# Nanobody design against an ATP synthase epsilon chain

The target is the ATP synthase epsilon chain from the Microgenomates group.

Target sequence: MQLKLDIITQEKHLLSDTVDQITAPAATGEVTILPNHIPLFTRLNDGIIRYRKGTTAIEYAVLGGFMDVAPGSHVTILADSAIRSADINLAKAEAAKAKAEAALQNKQSEVEFKLAEAALRKALLELKAARRHHGSNPLPSAA

Starting nanobody, numbered sequentially rather than by an antibody scheme: DVQLVESGGGLVQPGGSLRLSCAASESIFRGYTMAWYRQGPGEQRELVAVIASKGYPRYADSVKGRFTISRDNAKNMVYLLMSNLRPEDTAVYYCNRGNSEPWGQGTQVTVSS

Co-folded model of the target and the binder:
């Protein structure tokens, strides 16, 4: 049996796929959703969602997310931002981190400070996701 | 016999308002995130608004501040209140639970002076 997984951001319907299991950082702790899971709605901590499709594991960095588990083995992730770990541009994420750090030091308005904090959290998560990233688990290929 | 029925479309002048409705069978609707999509002539279907099973709406930038998505879980209904309509909003509007089958026939919205 499998799950239908949808990941939706404010900009687009980012992913629609059939998967074997989903692991997500729910507010109460990490949860794994398998087919026929009972209905569940929960906020997600900013973090990495993993799902398996056959022998492949895929990761997304997700911020500002909710997980909505429906009765028919259908899981929807609603997020402010989501990106597949394999697609993260490390140089861009490092630049975003540096920019956010500089903005935090400039004694900005409360609004500007919170925007800079959010940008920093996003950059740090993307860097973490990209650095643990192997896009998929690498084969022992050096032999 | 899974069914989605969109209604409430029509011809309206720029700046006008329409309220779209989507009736869904309980098996499509209950516990699911629901969304409105639209498709203009010769265009691909695009996301307009989405609402989680517990009511957390999200909007495409092109409609934010003008459109409101809501749901009535007791009646298995999703609504899209469209205000300050523009010619660019002309499209067939569809409700759906994840950009996948089943799709309804949609409801035509035409904004023209």
């Amino acid at each position: 049996m499998q799950l239908k997984l949808d990941i939706i951001t404010q900009e687009k319907h980012l992913l629609s796929d059939t998967v074997d299991q989903i692991t997500a950082p729910a507010a109460t702790g990490e949860v794994t959703i398998l087919p026929n899971h009972i209905p569940l709605f929960t906020r997600l901590n900013d973090g990495i969602i993993r799902y398996r499709k056959g022998t492949t594991a895929i990761e997304y960095a997700v911020l500002g997310g909710f997980m909505d588990v429906a009765p028919g083995s259908h899981v929807t992730i609603l997020a402010d931002s989501a990106i597949r770990s394999a697609d993260i541009n490390l140089a861009k994420a490092e630049a975003a981190k540096a920019k956010a750090e500089a903005a935090l030091q400039n004694k900005q308005s409360e609004v500007e400070f919170k925007l800079a904090e959010a940008a920093l959290r996003k950059a740090l998560l993307e860097l973490k996701a990209a650095r643990r990233h192997h896009g998929s688990n690498p084969l022992p290929s050096a032999a | 016999d899974v069914q989605l029925v969109e209604s409430g479309g029509g011809l309206v002048q720029p700046g006008g308002s329409l309220r779209l409705s989507c009736a869904a069978s309980e098996s499509i609707f209950r516990g699911y995130t629901m969304a409105w999509y639209r498709q203009g002539p010769g265009e691909q279907r695009e996301l307009v608004a989405v609402i989680a099973s517990k009511g957390y709406p999200r909007y495409a930038d092109s409609v934010k501040g003008r459109f409101t998505i809501s749901r009535d879980n007791a009646k298995n209904m999703v609504y899209l209140l469209m205000s300050n309509l523009r010619p660019e909003d002309t499209a067939v509007y569809y409700c759906n639970r994840g950009n996948s089958e089943p799709w309804g026939q949609g409801t035509q919205v035409t904004v023209s002076s």

All structures and all shifts in binding described here are computed predictions, and none has been checked by experiment.

## CDR1 and CDR3 at the target's loop and strands

What happens when the binder's CDR1 takes the change Y32Q? Predicted affinity falls sharply, and the starting design remains the parent, the best design so far and the base for the next candidate.

The binder's Y32 lies against the target's A70, P71 and H74 and donates a hydrogen bond to the backbone of G72. With glutamine, the nanobody cannot be placed reliably on the target. Glutamine can form hydrogen bonds, but it is flexible and lacks a broad ring, so this loop probably needs the flat surface and reach of tyrosine.

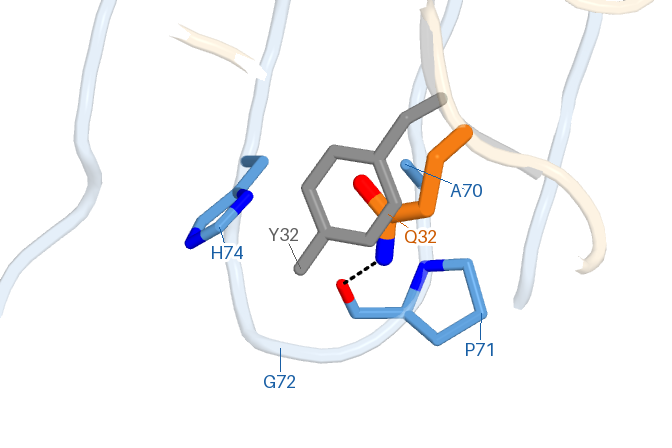
Y32Q beside the target's A70, P71, G72 and H74, with the old side chain in gray, the new one in orange and target residues in blue. Each close-up shows one of several predicted models, with close polar atoms joined by dashes; the discussion ignores those that don't recur across predictions.

How does N99S, in CDR3, compare with the parent? The modelled interface improves, and this candidate becomes the parent.

The binder's N99 only grazes the target's H13, and serine grazes K4 and H13. The clearer differences lie elsewhere: the binder's R58 gains hydrogen bonds to the target backbone at G64 and A79, while the binder's G98 loses its backbone hydrogen bond to K4. The smaller side chain may let the nanobody settle a little differently, but its own contacts do not explain the gain.

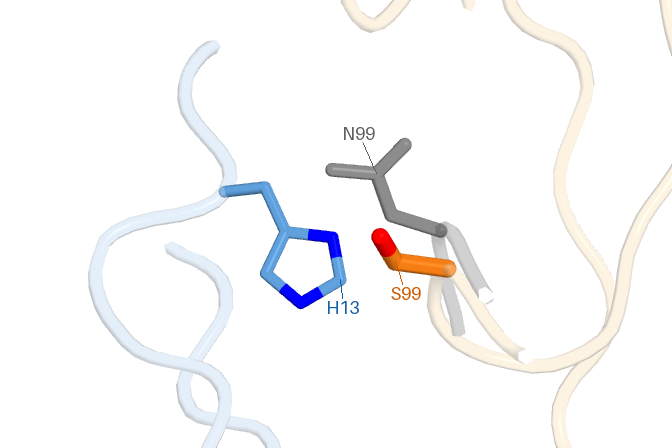
N99S near the target's H13.

## CDR2 and the neighbouring loops

What is the effect of R58M in CDR2? The change is predicted to improve binding and is carried forward alongside N99S.

The binder's R58 makes a salt bridge with the target's D80, besides its hydrogen bonds to G64 and A79. Methionine gives these up and lies against I8, T9, Q10 and L78. A likely reason for the gain is that exposed polar interactions must compete with water, whereas a flexible nonpolar side chain can cover the hydrophobic I8 and L78. A salt bridge is not always the best use of a position.

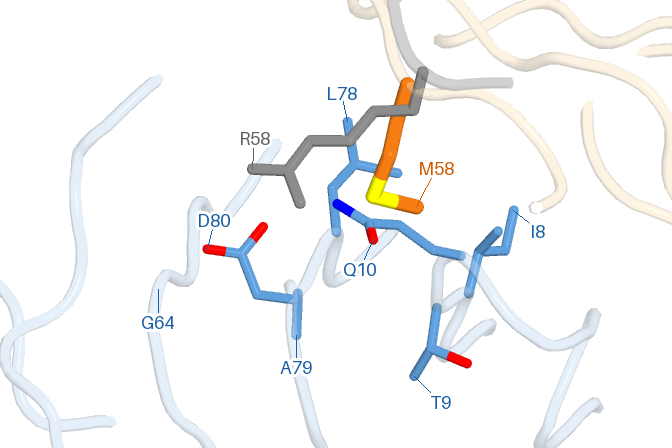
R58M among the target's I8, T9, Q10, G64, L78, A79 and D80.

How does the binder fare with S53Y+Y56L+S99Y, spread over CDR2 and CDR3? The predicted effect is strongly negative, so the parent is kept.

In the parent, S53 hydrogen bonds to the target's D68 through both backbone and side chain, Y56 rests on F41 and F66, and S99 lightly brushes K4, D6, H13 and S16. The candidate has no dependable pose. Two serines become bulky tyrosines that may not fit, and an aromatic contact is exchanged for a smaller aliphatic side chain. Any of these could do harm, and their effects cannot be separated here.

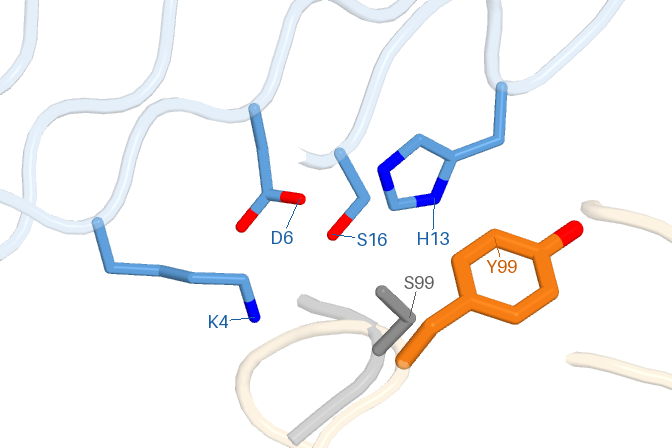
S99Y laid onto the parent's pose, near the target's K4, D6, H13 and S16.

What does R30H do in CDR1? Predicted affinity is essentially unchanged, and the parent keeps R30.

Arginine and histidine both make only glancing contact with the target's P71. The position appears to be at the margin of the interface, where a shorter, mostly uncharged side chain makes little difference.

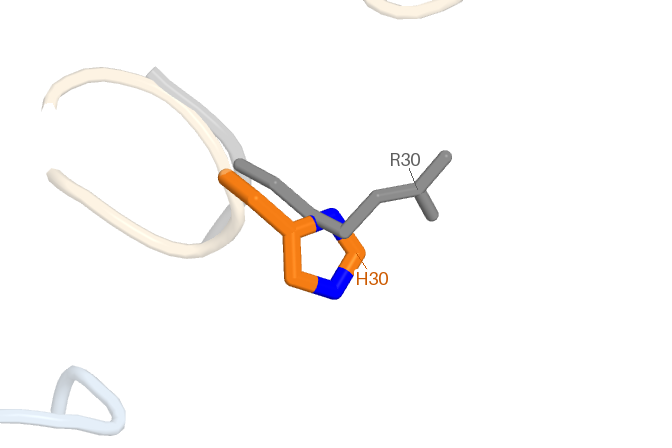
R30H, with no target residue close enough to be drawn.

What follows from K54S in CDR2? The modelled interface holds about level, and the change is not adopted.

The binder's K54 leans on the target's F41, and serine does so too. Neither the length nor the positive charge of lysine seems necessary for this contact.

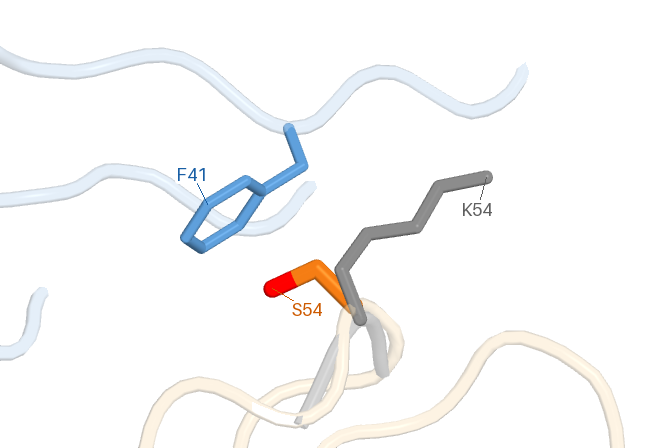
K54S next to the target's F41.

What comes of G31R+Y59A+G98D, with a change in each CDR? The combination is predicted to impair binding, and the parent stays.

The binder's G31 skims the target from D68 to P71, whereas arginine presses on P71, and the binder's Y32 gains a hydrogen bond to that proline's backbone. Position 59 hardly reaches Q10 as either tyrosine or alanine. G98 is in faint contact with the target's D6 and H13, and aspartate with K4, D6 and H74. The new acid may be repelled by D6, and replacing glycines may strain the loops, but no single change can be blamed. Added contacts do not guarantee a better prediction.

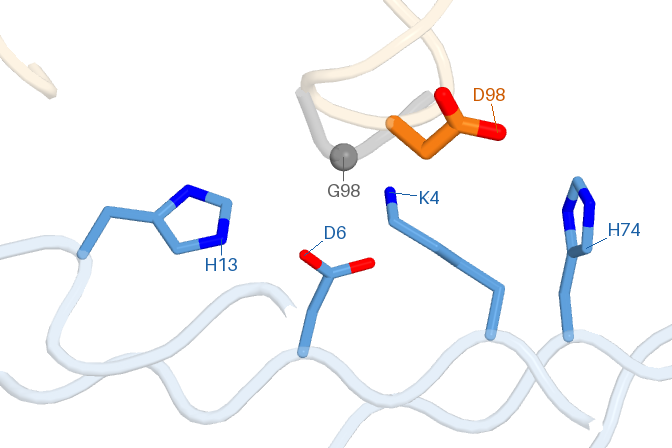
G98D near the target's K4, D6, H13 and H74.

## The binder around the target's D68

How does the complex respond to T33D in CDR1? The modelled interface deteriorates badly, and T33 is retained.

The binder's T33 hydrogen bonds to the target's D68 and fits against T76. With aspartate the nanobody adopts a different pose, in which D33 forms a salt bridge with the target's R43 and contacts F66. Aspartate cannot replace the hydroxyl as a donor to D68, and it would bring like charges together. The new salt bridge belongs to a much less favorable arrangement.

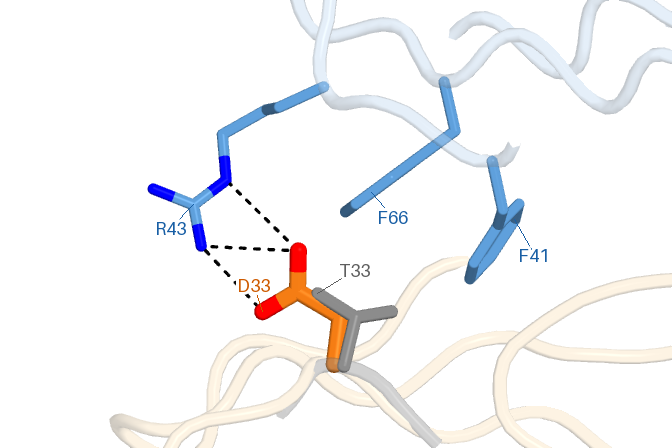
T33D with the parent binder laid onto the candidate's pose, showing the target's F41, R43 and F66.

And what about T33N at the same position? Predicted affinity drops steeply, leaving the parent in place.

The pose changes again, and N33 sits against the target's L78 instead of D68 and T76. Asparagine is neutral and can donate hydrogen bonds, so charge repulsion cannot account for both results. The site more likely needs threonine's particular shape, with a hydroxyl close to the backbone and a methyl group for packing.

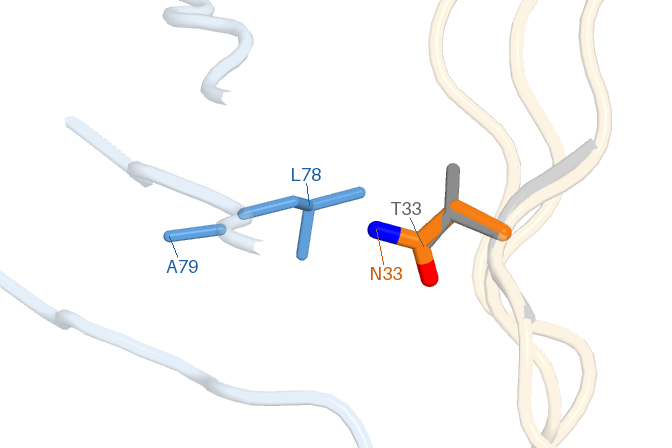
T33N with the parent binder laid onto the candidate's pose, showing the target's L78 and A79.

Where does Y32S+S53N+Y59R, in CDR1 and CDR2, leave the design? These changes are predicted to impair binding severely and are discarded.

The binder's S32 only brushes the target's D68 and A70, without tyrosine's packing or its hydrogen bond to G72. N53 just reaches D68 and makes neither of serine's hydrogen bonds. R59, like the tyrosine it replaces, scarcely meets Q10, and the binder's M58 loses its hold on I8. The losses at positions 32 and 53 are the likeliest causes, though this candidate cannot divide the cost between them.

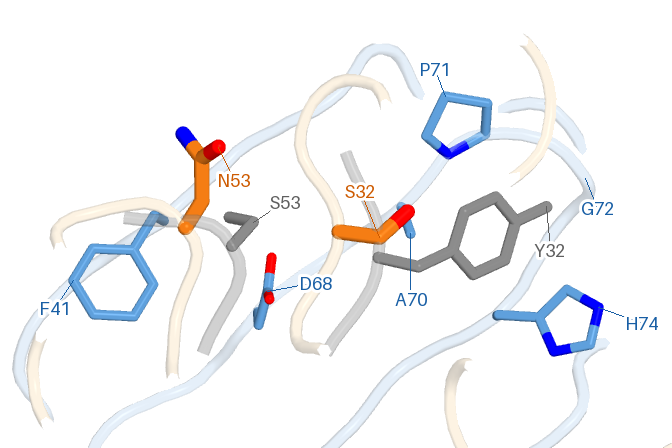
Y32S and S53N with the target's F41, D68, A70, P71, G72 and H74.

What is the result of Y32S+T33S+V50S, also in CDR1 and CDR2? The predicted effect is heavily negative, and the parent is unchanged.

In the parent, Y32 holds the target's P71 loop, T33 engages D68 and T76, and V50 covers I8 and L78. The candidate binds in another modelled pose, with S32 loosely near Q10 and D80, S33 hydrogen bonding to D80 through backbone and side chain, and S50 against F66. Each change removes nonpolar surface, which probably leaves too little to locate the nanobody. Serine keeps a hydroxyl at position 33, but whether that would suffice alone is untested.

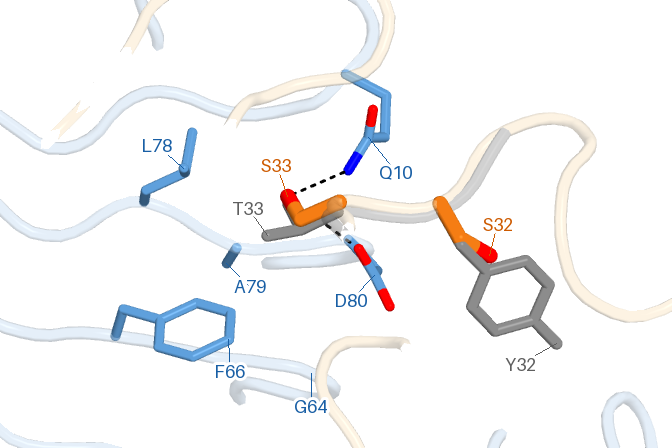
T33S and Y32S with the parent binder laid onto the candidate's pose, showing the target's Q10, G64, F66, L78, A79 and D80.

## CDR2 and CDR3 on the target's hydrophobic strand residues

What does K54L bring to CDR2? Predicted affinity falls a long way, so K54 stays.

Leucine contacts the target's F41, just as lysine and serine do, and the contacts therefore offer no explanation. Since both polar residues are tolerated, the position may be partly exposed to water, or a branched side chain may suit the loop poorly. A nearby phenylalanine is not reason enough to add a hydrophobic residue.

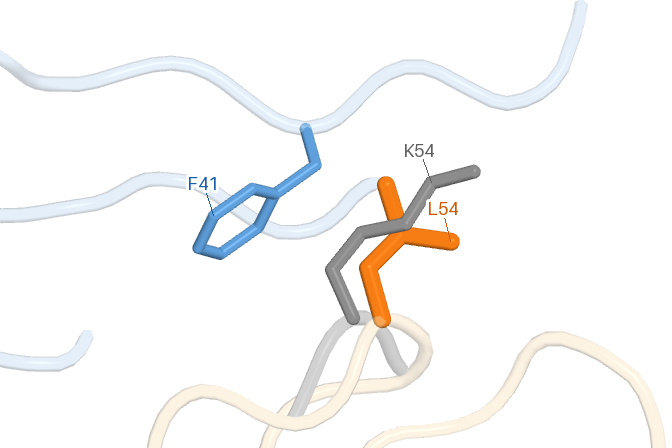
K54L next to the target's F41.

How does S53N behave on its own? The modelled interface deteriorates markedly, and the parent keeps its serine.

The binder's N53 preserves the backbone hydrogen bond to the target's D68 but loses the one from the side chain. Serine's short hydroxyl seems well placed for this carboxylate, with little room for anything larger. That fits the earlier candidates carrying tyrosine or asparagine here, and this change could by itself account for much of the loss in Y32S+S53N+Y59R.

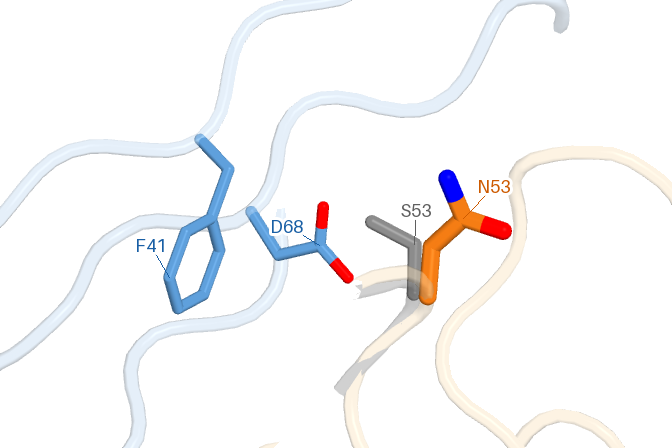
S53N beside the target's F41 and D68.

What happens with Y56G in the same loop? A large fall in affinity is predicted, and the change is dropped.

The binder's Y56 rests on the target's F41 and F66, while glycine makes no lasting contact. The binder's M58 also slips off I8. The ring probably both covers the phenylalanines and steadies this stretch of CDR2, which glycine would make more flexible. The earlier result with leucine is consistent with this, although other changes accompanied it.

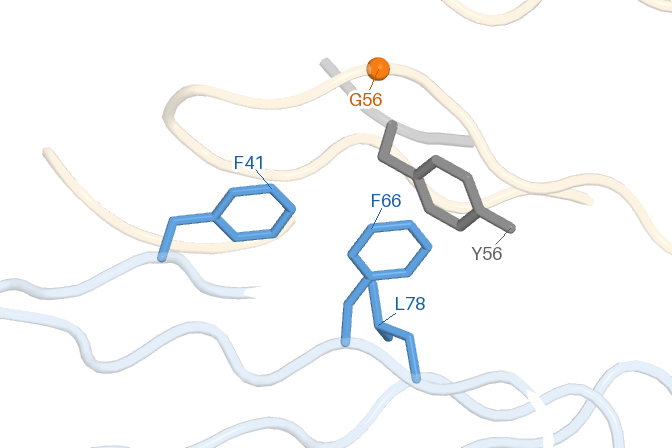
Y56G with the target's F41, F66 and L78.

How does V50P+K54R+G98P, across CDR2 and CDR3, compare with the parent? Predicted affinity rises, and all three changes are kept.

The binder's P50 preserves valine's packing on the target's I8 and L78, and R54 preserves lysine's contact with F41. Where G98 merely grazes D6 and H13, P98 sits against D6 and I8. Elsewhere, the binder's A52 gains contact with D68 and its S99 hydrogen bonds to D6, while the framework loses the Y37 hydrogen bond to H13 and the L47 contact with I8. Proline may add nonpolar surface and stiffen the backbone in a suitable shape, but the credit belongs to the set, since none of these changes is tested alone.

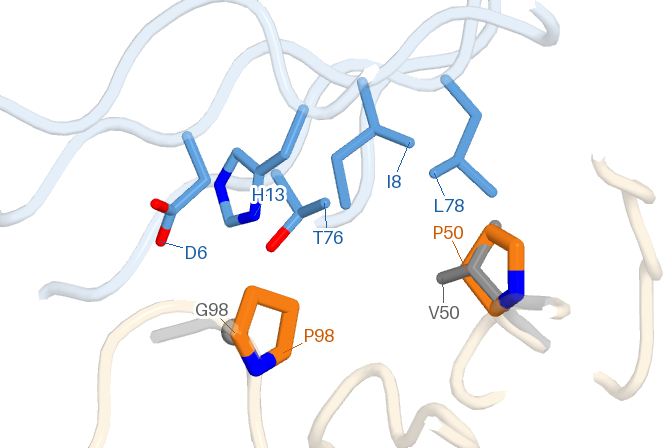
G98P and V50P with the target's D6, I8, H13, T76 and L78.

## The interface as a whole

The best design carries V50P+K54R+R58M+G98P+N99S. It is predicted to bind far better than the starting nanobody, and its interface is modelled with confidence.

Final sequence: DVQLVESGGGLVQPGGSLRLSCAASESIFRGYTMAWYRQGPGEQRELVAPIASRGYPMYADSVKGRFTISRDNAKNMVYLLMSNLRPEDTAVYYCNRPSSEPWGQGTQVTVSS

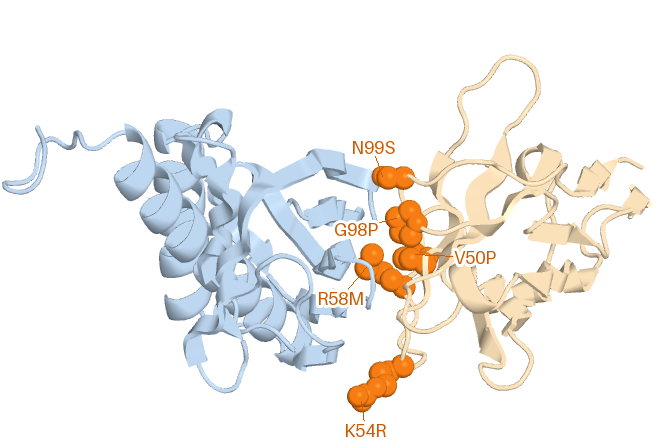
The whole final complex, with the target in pale blue, the binder in pale orange and side chains that differ from the start as orange spheres.

The predictions favor a binder that meets the target's D68 with compact hydroxyl side chains, T33 and S53, and flanks them with aromatic rings: Y32 on the target's A70, P71 and H74, and Y56 on F41 and F66. Single changes at each of these four binder positions bring large predicted losses.

The target's patch around I8 and L78 favors nonpolar cover, supplied by the binder's P50, M58 and P98, with the most direct evidence for methionine at 58. Serine suits binder position 99, where it finally hydrogen bonds to the target's D6 and S16. The framework's D61 adds a backbone hydrogen bond to the target's Q10, though it lies near the like charge of E11. Binder position 30 accepts arginine or histidine, and position 54 appears to accept polar residues of different lengths.

The predictions argue against removing either tyrosine ring, putting an acid or amide at 33, enlarging S53 or placing leucine at 54. They also favor preserving the pose over gaining a new salt bridge or hydrogen bond in a different one.